Shaping an antibody Fv against a PadR family regulator

A helix lysine, its long nonpolar stem ending in a positive charge, marks this site on a PadR family transcriptional regulator from the Terrabacteria group. Nearby lie a second helix, a loop and several strands. All structures and binding outcomes here are computed, not measured, and may be mistaken.

Target sequence: MDIEDWKSQLKRGSLELCILTLLKNRPYYGYELITVLSNWEIVAAKENTIYPLLRRLTKENFLESYWEDAENGPRRKYYCITPLGIKYLVEMTTQWTYLKLAITDIQKYEEE

Starting Fv: VH: QVQLVQSGAEVKKPGASVKVSCKGSGYTFLWFNLHWVRQAPGQRLEWIGEIDPLFDTRKYNQKFKGRVTLTVDISASTAYMELSSLRSEDTAVYYCARQILLSGGYLALDIWGQGTLVTVSS VL: DVVMTQSPLSLPVTPGEPASISCRSSQSLSQWYWRWRLNWYLQKPGQSPQLLIYGASNRASGVPDRFSGSGSGTDFTLKISRVEAEDVGVYYCMQTLQVPYTFGQGTKVEIK

Modelled complex:
Amino acid sequence: MDIEDWKSQLKRGSLELCILTLLKNRPYYGYELITVLSNWEIVAAKENTIYPLLRRLTKENFLESYWEDAENGPRRKYYCITPLGIKYLVEMTTQWTYLKLAITDIQKYEEE
Amino acid sequence: QVQLVQSGAEVKKPGASVKVSCKGSGYTFLWFNLHWVRQAPGQRLEWIGEIDPLFDTRKYNQKFKGRVTLTVDISASTAYMELSSLRSEDTAVYYCARQILLSGGYLALDIWGQGTLVTVSS
Amino acid sequence: DVVMTQSPLSLPVTPGEPASISCRSSQSLSQWYWRWRLNWYLQKPGQSPQLLIYGASNRASGVPDRFSGSGSGTDFTLKISRVEAEDVGVYYCMQTLQVPYTFGQGTKVEIK
């Protein structure tokens, strides 16, 4: 198995958590999220991955969106987290913490 | 009812530390960041920092970095602000305030504690 | 740091008359779109601050419609259409664009 396949699996399992984590702090527009996530290769994602995910999260009422018009620039669609989205983020964060602890315990399973 | 209740007034000498508590009730504590703001007598409001109880992360006003520590006890729905190496200039009323994210993605401090007077005098 | 400058610093008013408070920032509180990162607070005598206006022009829940906010860029205004006795106190503008968040000096509104 190529390490790139493993990295892709990690991204699929974590990208939603990363997006909601950013959105807890403030609203973002789609390209802004792509740009910010590019700082971490393992969760970097392109338009064809990010926008379908944002649409799904909005349909599930974890996000809401609004358009922002600039005086001399392009319209930007901003996403902000909802109370339901915060509840989901808390649940995902808790499960992520359990995963980290489980892996740590497994690494020490044979330790005396 | 949503409220933030702070610990009582404190009198301290220069060089000491103070720890002010802020207990939230009537809402889900983990969902909202808490901010600390102070007001010296006759002066404007001054932002000290904020804590995110979900991620246990902090932002500080650079003016106070190194002297201020923000912590939370989630099980007690309580935030703490500790300010060390106190000076007479630190005499102020210290407020905690809840961050809310409003429609349109605006940030606001919607609920404030009653304030805690900290007096630093020799 | 973004410097916030209010005027006037003292505003004696006759009940029933209008009042107007200006707030100016050292830099635009939103580039390229109309969502201004400016809030107004009222601190009544002996009380904690309370939110009046968010996003330059949006009234917080429970705030009477005699309060209105306007402005853009670096120049913002809070208006009280008819001042009532309960409106006395110190009014602060606050920028929420960037850390450290900063407040104006305050405008003390009092009955003359």
């Amino acid at each position: 198995m190529d390490i790139e396949d493993w990295k892709s699996q990690l991204k699929r399992g974590s990208l939603e958590l990363c997006i909601l984590t950013l959105l807890k702090n403030r609203p973002y527009y789609g390209y802004e999220l792509i740009t910010v996530l590019s700082n971490w290769e393992i969760v970097a994602a392109k338009e064809n991955t990010i926008y379908p995910l944002l649409r799904r999260l909005t349909k599930e009422n974890f996000l809401e969106s609004y358009w922002e018009d600039a005086e001399n620039g392009p319209r930007r669609k901003y996403y902000c987290i909802t109370p339901l989205g915060i509840k989901y983020l808390v649940e995902m964060t808790t499960q992520w913490t359990y995963l980290k602890l489980a892996i740590t315990d497994i690494q020490k399973y044979e330790e005396e | 009812q949503v409220q933030l209740v702070q610990s009582g007034a404190e009198v301290k000498k220069p060089g000491a530390s103070v720890k002010v508590s802020c207990k939230g009730s009537g809402y889900t504590f983990l969902w909202f960041n808490l901010h600390w703001v102070r007001q010296a007598p006759g002066q404007r409001l001054e932002w000290i920092g904020e804590i995110d109880p979900l991620f246990d992360t902090r932002k500080y006003n650079q003016k106070f970095k190194g002297r201020v520590t923000l912590t939370v006890d989630i099980s007690a729905s309580t935030a703490y602000m500790e300010l060390s190496s106190l000076r007479s200039e630190d005499t102020a009323v210290y407020y905690c305030a809840r961050q809310i994210l409003l429609s349109g993605g605006y940030l606001a401090l919607d609920i404030w504690g009653q304030g805690t007077l900290v007096t630093v005098s020799s | 740091d973004v410097v916030m400058t209010q005027s006037p610093l003292s505003l004696p008013v006759t009940p029933g008359e209008p009042a107007s408070i200006s707030c100016r920032s050292s830099q635009s509180l939103s580039q390229w779109y109309w969502r201004w990162r400016l809030n107004w607070y009222l601190q009544k005598p002996g009380q904690s601050p309370q939110l009046l206006i968010y996003g330059a022009s949006n009234r917080a829940s429970g705030v009477p419609d005699r309060f209105s906010g306007s402005g853009s860029g670096t120049d913002f205004t809070l208006k009280i259409s008819r001042v009532e006795a309960e409106d006395v106190g110190v009014y602060y503008c606050m920028q929420t664009l960037q850390v450290p968040y900063t407040f104006g000096q305050g405008t003390k509104v009092e009955i003359k």

Numbering runs sequentially along each chain, without an antibody scheme. Binder residues carry VH or VL, and all others belong to the target. At the start, that lysine, Lys24, forms a salt bridge with VH Asp52 and a hydrogen bond with VH Asn33. CDR-H1 and CDR-H2 cover the helices, while CDR-L1 meets the strands. Each mutant is made from the best design so far, the incumbent, and compared with it.

Where does VH p.Phe55Leu / VL p.Trp34Thr stand relative to the incumbent? Level with it in predicted binding. VH Phe55 in CDR-H2 lies against Thr21, Lys24, Leu89 and Thr93, whereas the smaller leucine keeps only Thr21. In CDR-L1, VL Thr34 trades the tryptophan's contact with Glu71 for a hydrogen bond to Glu68. Neither swap is kept.

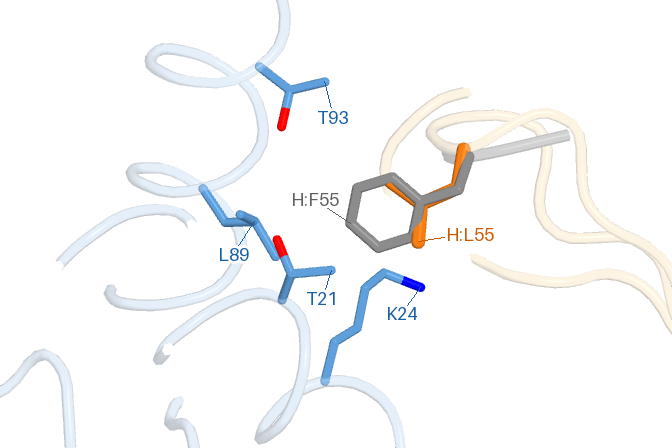
VH p.Phe55Leu is shown with the old side chain gray, the new one orange, and target Thr21, Lys24, Leu89 and Thr93 blue. Throughout, dashed lines are the polar contacts of just the one model drawn; the description keeps to bonds found in a majority of the models.

Suppose VH p.Leu54Glu / VL p.Trp34Asn is introduced: what happens to binding? It is predicted to weaken sharply. VH Leu54 normally nestles among Lys24, Leu89, Val90 and Thr93, but this mutant has no reliable placement. Burying a carboxylate on that largely nonpolar patch is a plausible cost, though the pair does not isolate it.

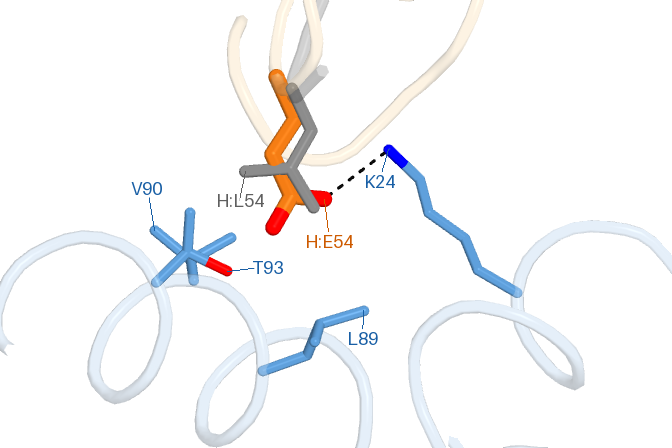
VH p.Leu54Glu is shown beside target Lys24, Leu89, Val90 and Thr93.

With VH p.Gly104Leu / VL p.Arg35Trp present, is the Fv a poorer binder? No, it is modelled as about as good as before. VH Leu104 in CDR-H3 rests on Tyr66, which the glycine only grazes, while VL Trp35 exchanges the arginine's Tyr66 contact for Pro27, Tyr78 and Cys80. The added nonpolar contact brings no evident gain, and the incumbent stays.

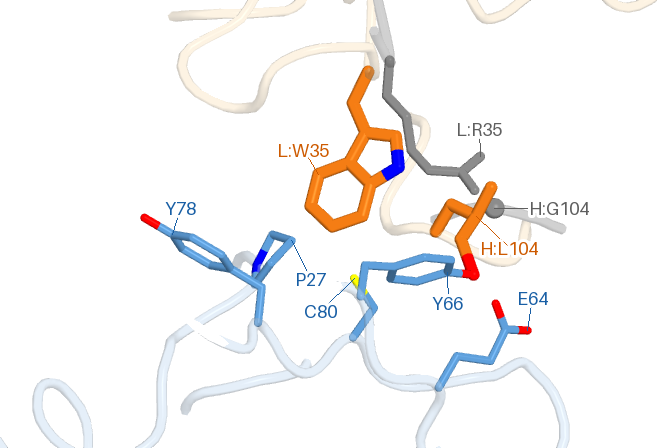
VH p.Gly104Leu / VL p.Arg35Trp appears near target Pro27, Tyr66, Tyr78 and Cys80, with the old binder laid onto the new pose.

Where does VH p.Phe55Met / VH p.Leu101Ile stand? Far behind the incumbent, by prediction. A flexible chain replaces the ring spanning the helices, and a beta-branched residue replaces a CDR-H3 leucine that just brushes Ile81. No dependable bound structure emerges, so contacts cannot explain why this pair fares so much worse than the one containing VH Leu55.

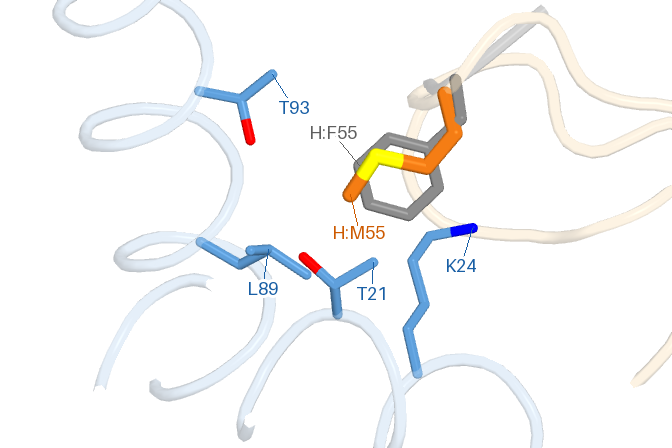
VH p.Phe55Met is shown beside target Thr21, Lys24, Leu89 and Thr93.

What happens to binding if VH p.Gly104Glu / VL p.Tyr33His is introduced? Little change is expected. VH Glu104 gains contact with Tyr66, while VL His33 only skims Glu68, giving up the tyrosine's packing against Glu68 and Tyr78. Gain and loss may cancel, or both may be minor. The incumbent remains.

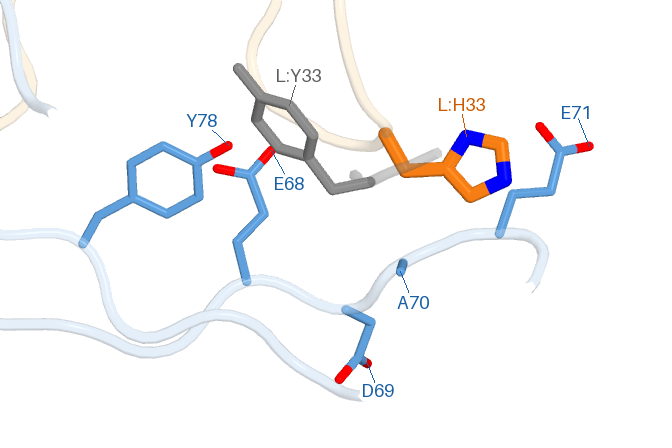
VL p.Tyr33His is shown with target Glu68, Asp69, Ala70, Glu71 and Tyr78.

Suppose VH p.Asp52Trp / VL p.Arg35Tyr is present: is this a poorer binder? Yes, a poorer one is predicted. Tryptophan cannot reproduce the salt bridge from VH Asp52 to Lys24, and the arginine resting on Tyr66 also goes. The mutant's placement is uncertain, but the missing charge partner is a reasonable suspect.

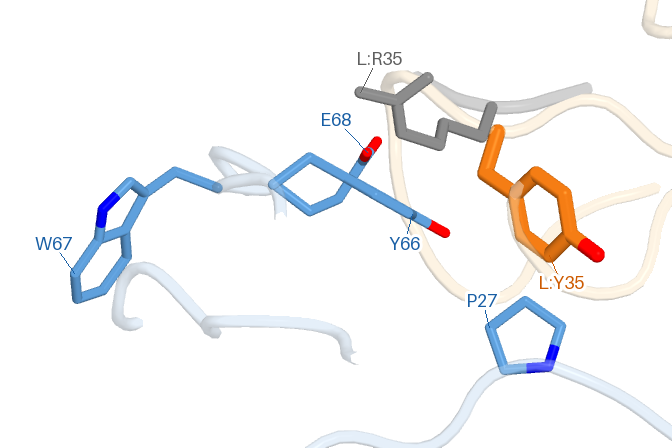
VL p.Arg35Tyr, laid onto the earlier design's pose, appears near target Pro27, Tyr66, Trp67 and Glu68.

How does VH p.Leu54Ile / VH p.Phe55Ser compare with the incumbent? Its computed binding falls far behind. The original neighbours together cover Thr21, Lys24, Leu89, Val90 and Thr93, and the mutant finds no convincing fit. Small, polar serine probably leaves this surface poorly covered, although isoleucine's different branching may also matter.

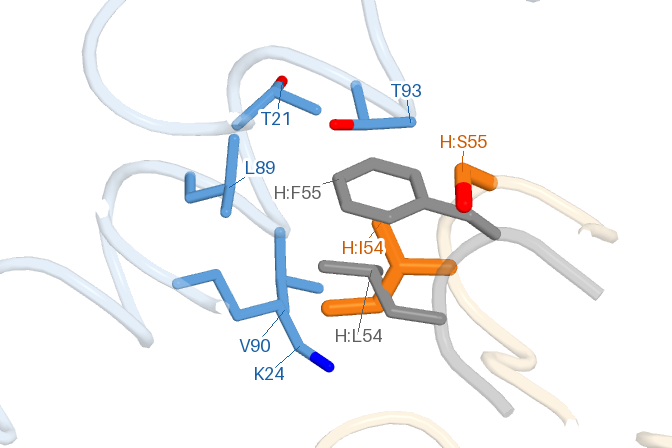
VH p.Leu54Ile / VH p.Phe55Ser is shown with target Thr21, Lys24, Leu89, Val90 and Thr93.

Suppose VH p.Leu30Thr / VL p.Tyr33Arg is introduced: how does binding respond? It is expected to weaken greatly. In the incumbent, VH Leu30 of CDR-H1 touches Val90, and VL Tyr33 lies against Glu68 and Tyr78. The new contacts cannot be trusted. Less nonpolar cover on Val90, a poorly accommodated arginine, or both could be responsible.

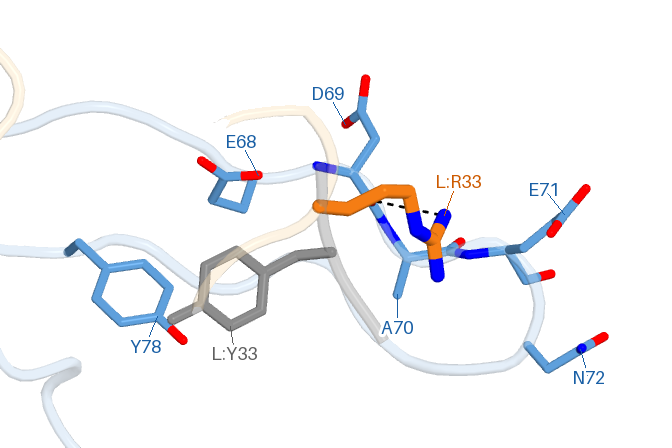
VL p.Tyr33Arg is shown with target Glu68 through Asn72 and Tyr78.

Does VH p.Leu54Thr / VL p.Trp34Asn make a poorer binder? No, predicted binding is about the same, and the incumbent holds. VH Thr54 retains only Val90 of the leucine's partners, and VL Asn34 loses Glu71 and scarcely reaches Glu68. Because the same asparagine accompanies VH Glu54 above, that steep decline points to the glutamate: a small neutral residue seems acceptable where a negative charge is not.

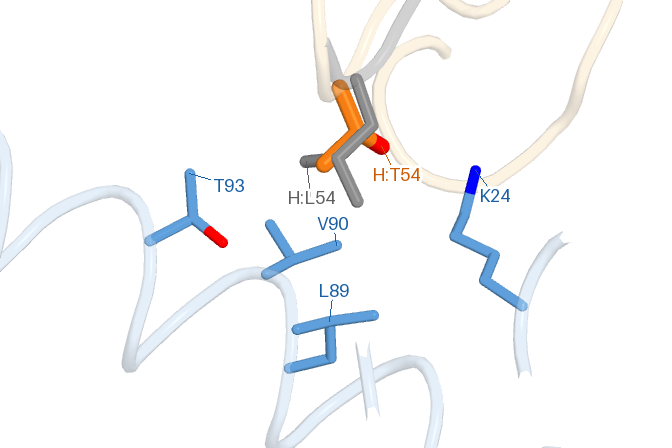
VH p.Leu54Thr is shown beside target Lys24, Leu89, Val90 and Thr93.

Where does VL p.Trp32Tyr / VL p.Tyr33Phe stand? Level with the incumbent, as modelled. VL Trp32 has no lasting partner, whereas VL Tyr32 makes a backbone hydrogen bond to Tyr78. VL Phe33 keeps Glu68 and Tyr78 and adds Pro27, suggesting that the lost hydroxyl is dispensable. Neither swap carries forward.

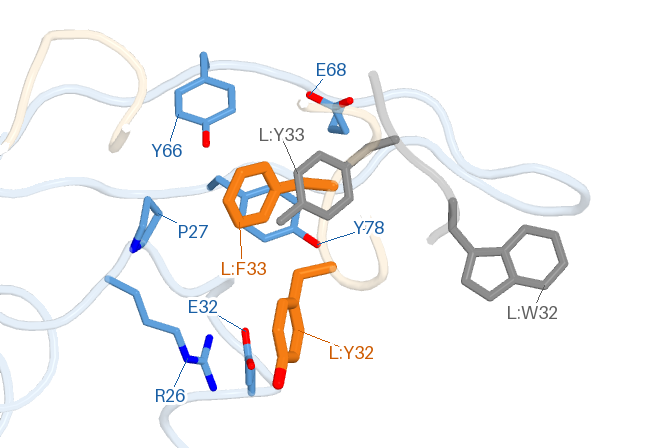
VL p.Trp32Tyr / VL p.Tyr33Phe appears near target Arg26, Pro27, Glu68 and Tyr78, with the old binder laid onto the new pose.

What becomes of binding with VH p.Asp52Tyr / VH p.Gln99Asn? It is predicted to weaken severely, leaving no credible bound arrangement. Once more an aromatic ring replaces the carboxylate paired with Lys24, which is the likelier cause. VH Gln99 makes no consistent target contact, but shortening it could affect the shape of CDR-H3.

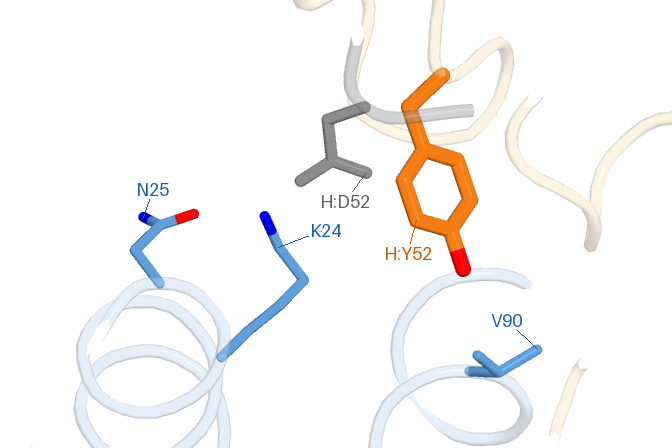
VH p.Asp52Tyr is shown beside target Lys24, Asn25 and Val90.

With VH p.Leu54Trp / VH p.Phe55Asn present, is the Fv a poorer binder? Yes, a far poorer one by prediction. The pair covering the helices becomes a bulky indole and a polar amide, and their new contacts are unresolved. Crowding at the first position or lost nonpolar packing at the second could explain it.

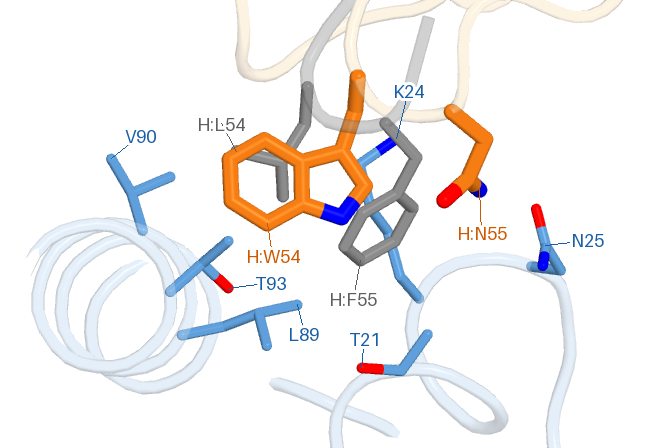
VH p.Leu54Trp / VH p.Phe55Asn is shown with target Thr21, Lys24, Leu89, Val90 and Thr93.

Where does VH p.Leu107Tyr / VL p.Tyr33Gly stand? Far ahead in predicted binding, and it becomes the incumbent. VH Leu107 in CDR-H3 has no stable partner, but the tyrosine hydrogen bonds to the Lys24 backbone. VL Gly33 gives up the ring's packing on Glu68 and Tyr78, only brushing Tyr66 and Tyr78. The Fv shifts: VH Leu101 meets Pro83, VL Trp32 meets Arg26 and VL Trp34 meets Pro27, while VL Arg35 leaves Tyr66. Removing the ring may permit a seating that the new bond supports, but neither swap can claim the gain alone.

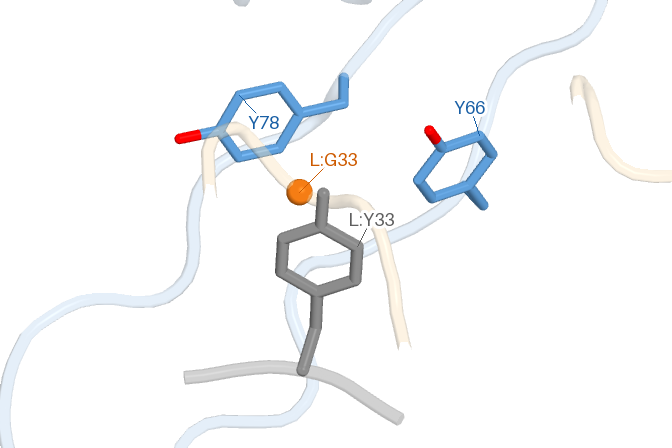
VL p.Tyr33Gly appears near target Tyr66 and Tyr78, with the old binder laid onto the new pose.

Suppose VL p.Trp32Ser / VL p.Trp34Val is added: what happens to binding? It is expected to improve, and both swaps join the incumbent. VL Ser32 replaces packing against Arg26 with a hydrogen bond to Tyr78, and VL Val34 keeps Pro27 while releasing Arg26. VL Gln31 now rests on Arg26, VL Gly33 makes a backbone hydrogen bond to Tyr66, and VL Arg35 forms a salt bridge with Glu68. Smaller side chains plausibly let CDR-L1 settle against the strands.

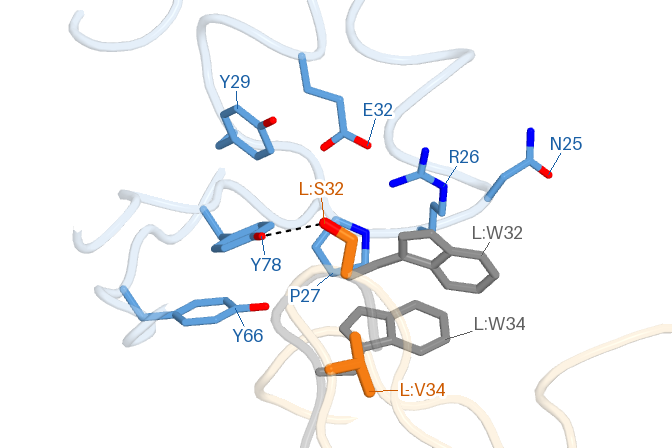
VL p.Trp32Ser / VL p.Trp34Val is shown with target Arg26, Pro27, Tyr66 and Tyr78.

Does adding VH p.Trp31Asp / VH p.Leu101His make a poorer binder? No, a better one is predicted, and both swaps are kept. VH Trp31 lies on Lys87 and Val90, whereas the aspartate touches Ile86 and forms a salt bridge with Lys87. VH His101 exchanges the leucine's contacts with Ile81, Thr82 and Pro83 for Ile86 and a hydrogen bond to the Lys24 backbone. VH Ser103 and the VH Gly104 backbone gain hydrogen bonds to Glu64, while VH Leu54 loses Lys24. Better polar matching probably helps, though the swaps' shares are unknown.

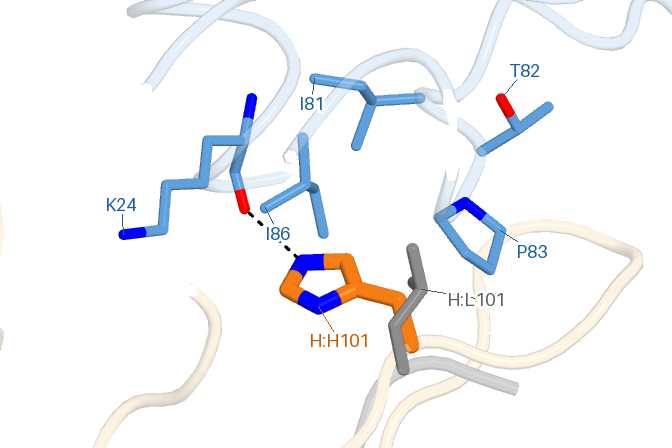
VH p.Leu101His is shown beside target Lys24, Ile81, Thr82, Pro83 and Ile86.

This mutant is the best overall, with predicted binding far ahead of the start and a confidently modelled interface. It carries VH p.Trp31Asp / VH p.Leu101His / VH p.Leu107Tyr and VL p.Trp32Ser / VL p.Tyr33Gly / VL p.Trp34Val.

Final Fv: VH: QVQLVQSGAEVKKPGASVKVSCKGSGYTFLDFNLHWVRQAPGQRLEWIGEIDPLFDTRKYNQKFKGRVTLTVDISASTAYMELSSLRSEDTAVYYCARQIHLSGGYYALDIWGQGTLVTVSS VL: DVVMTQSPLSLPVTPGEPASISCRSSQSLSQSGVRWRLNWYLQKPGQSPQLLIYGASNRASGVPDRFSGSGSGTDFTLKISRVEAEDVGVYYCMQTLQVPYTFGQGTKVEIK

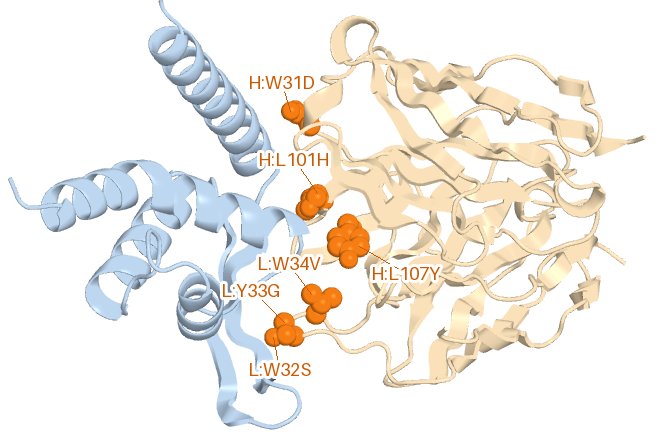
The whole final complex shows the target pale blue, the binder pale orange, and side chains that differ from the start as orange spheres.

Against this target, the predictions favor surrounding Lys24 with polar partners: a carboxylate at VH Asp52, an amide at VH Asn33, and VH His101 bonding to the lysine's backbone. VH Tyr107 is retained, although its earlier bond is not among the final contacts. The helices suit nonpolar cover from VH Leu30, VH Leu54 and VH Phe55, with VH Asp31 answering Lys87.

Along the strands, they favor small residues that hydrogen bond: VH Ser103 and VH Gly104 at Glu64, and VL Ser32 and VL Gly33 around Tyr66 and Tyr78. Compact VL Val34 covers Pro27, and VL Arg35 pairs with Glu68. With the caution that every swap comes in a pair, the predictions argue against aromatics at VH 52, negative charge at VH 54, small polar residues at VH 55, and a run of bulky rings at VL 32 to 34.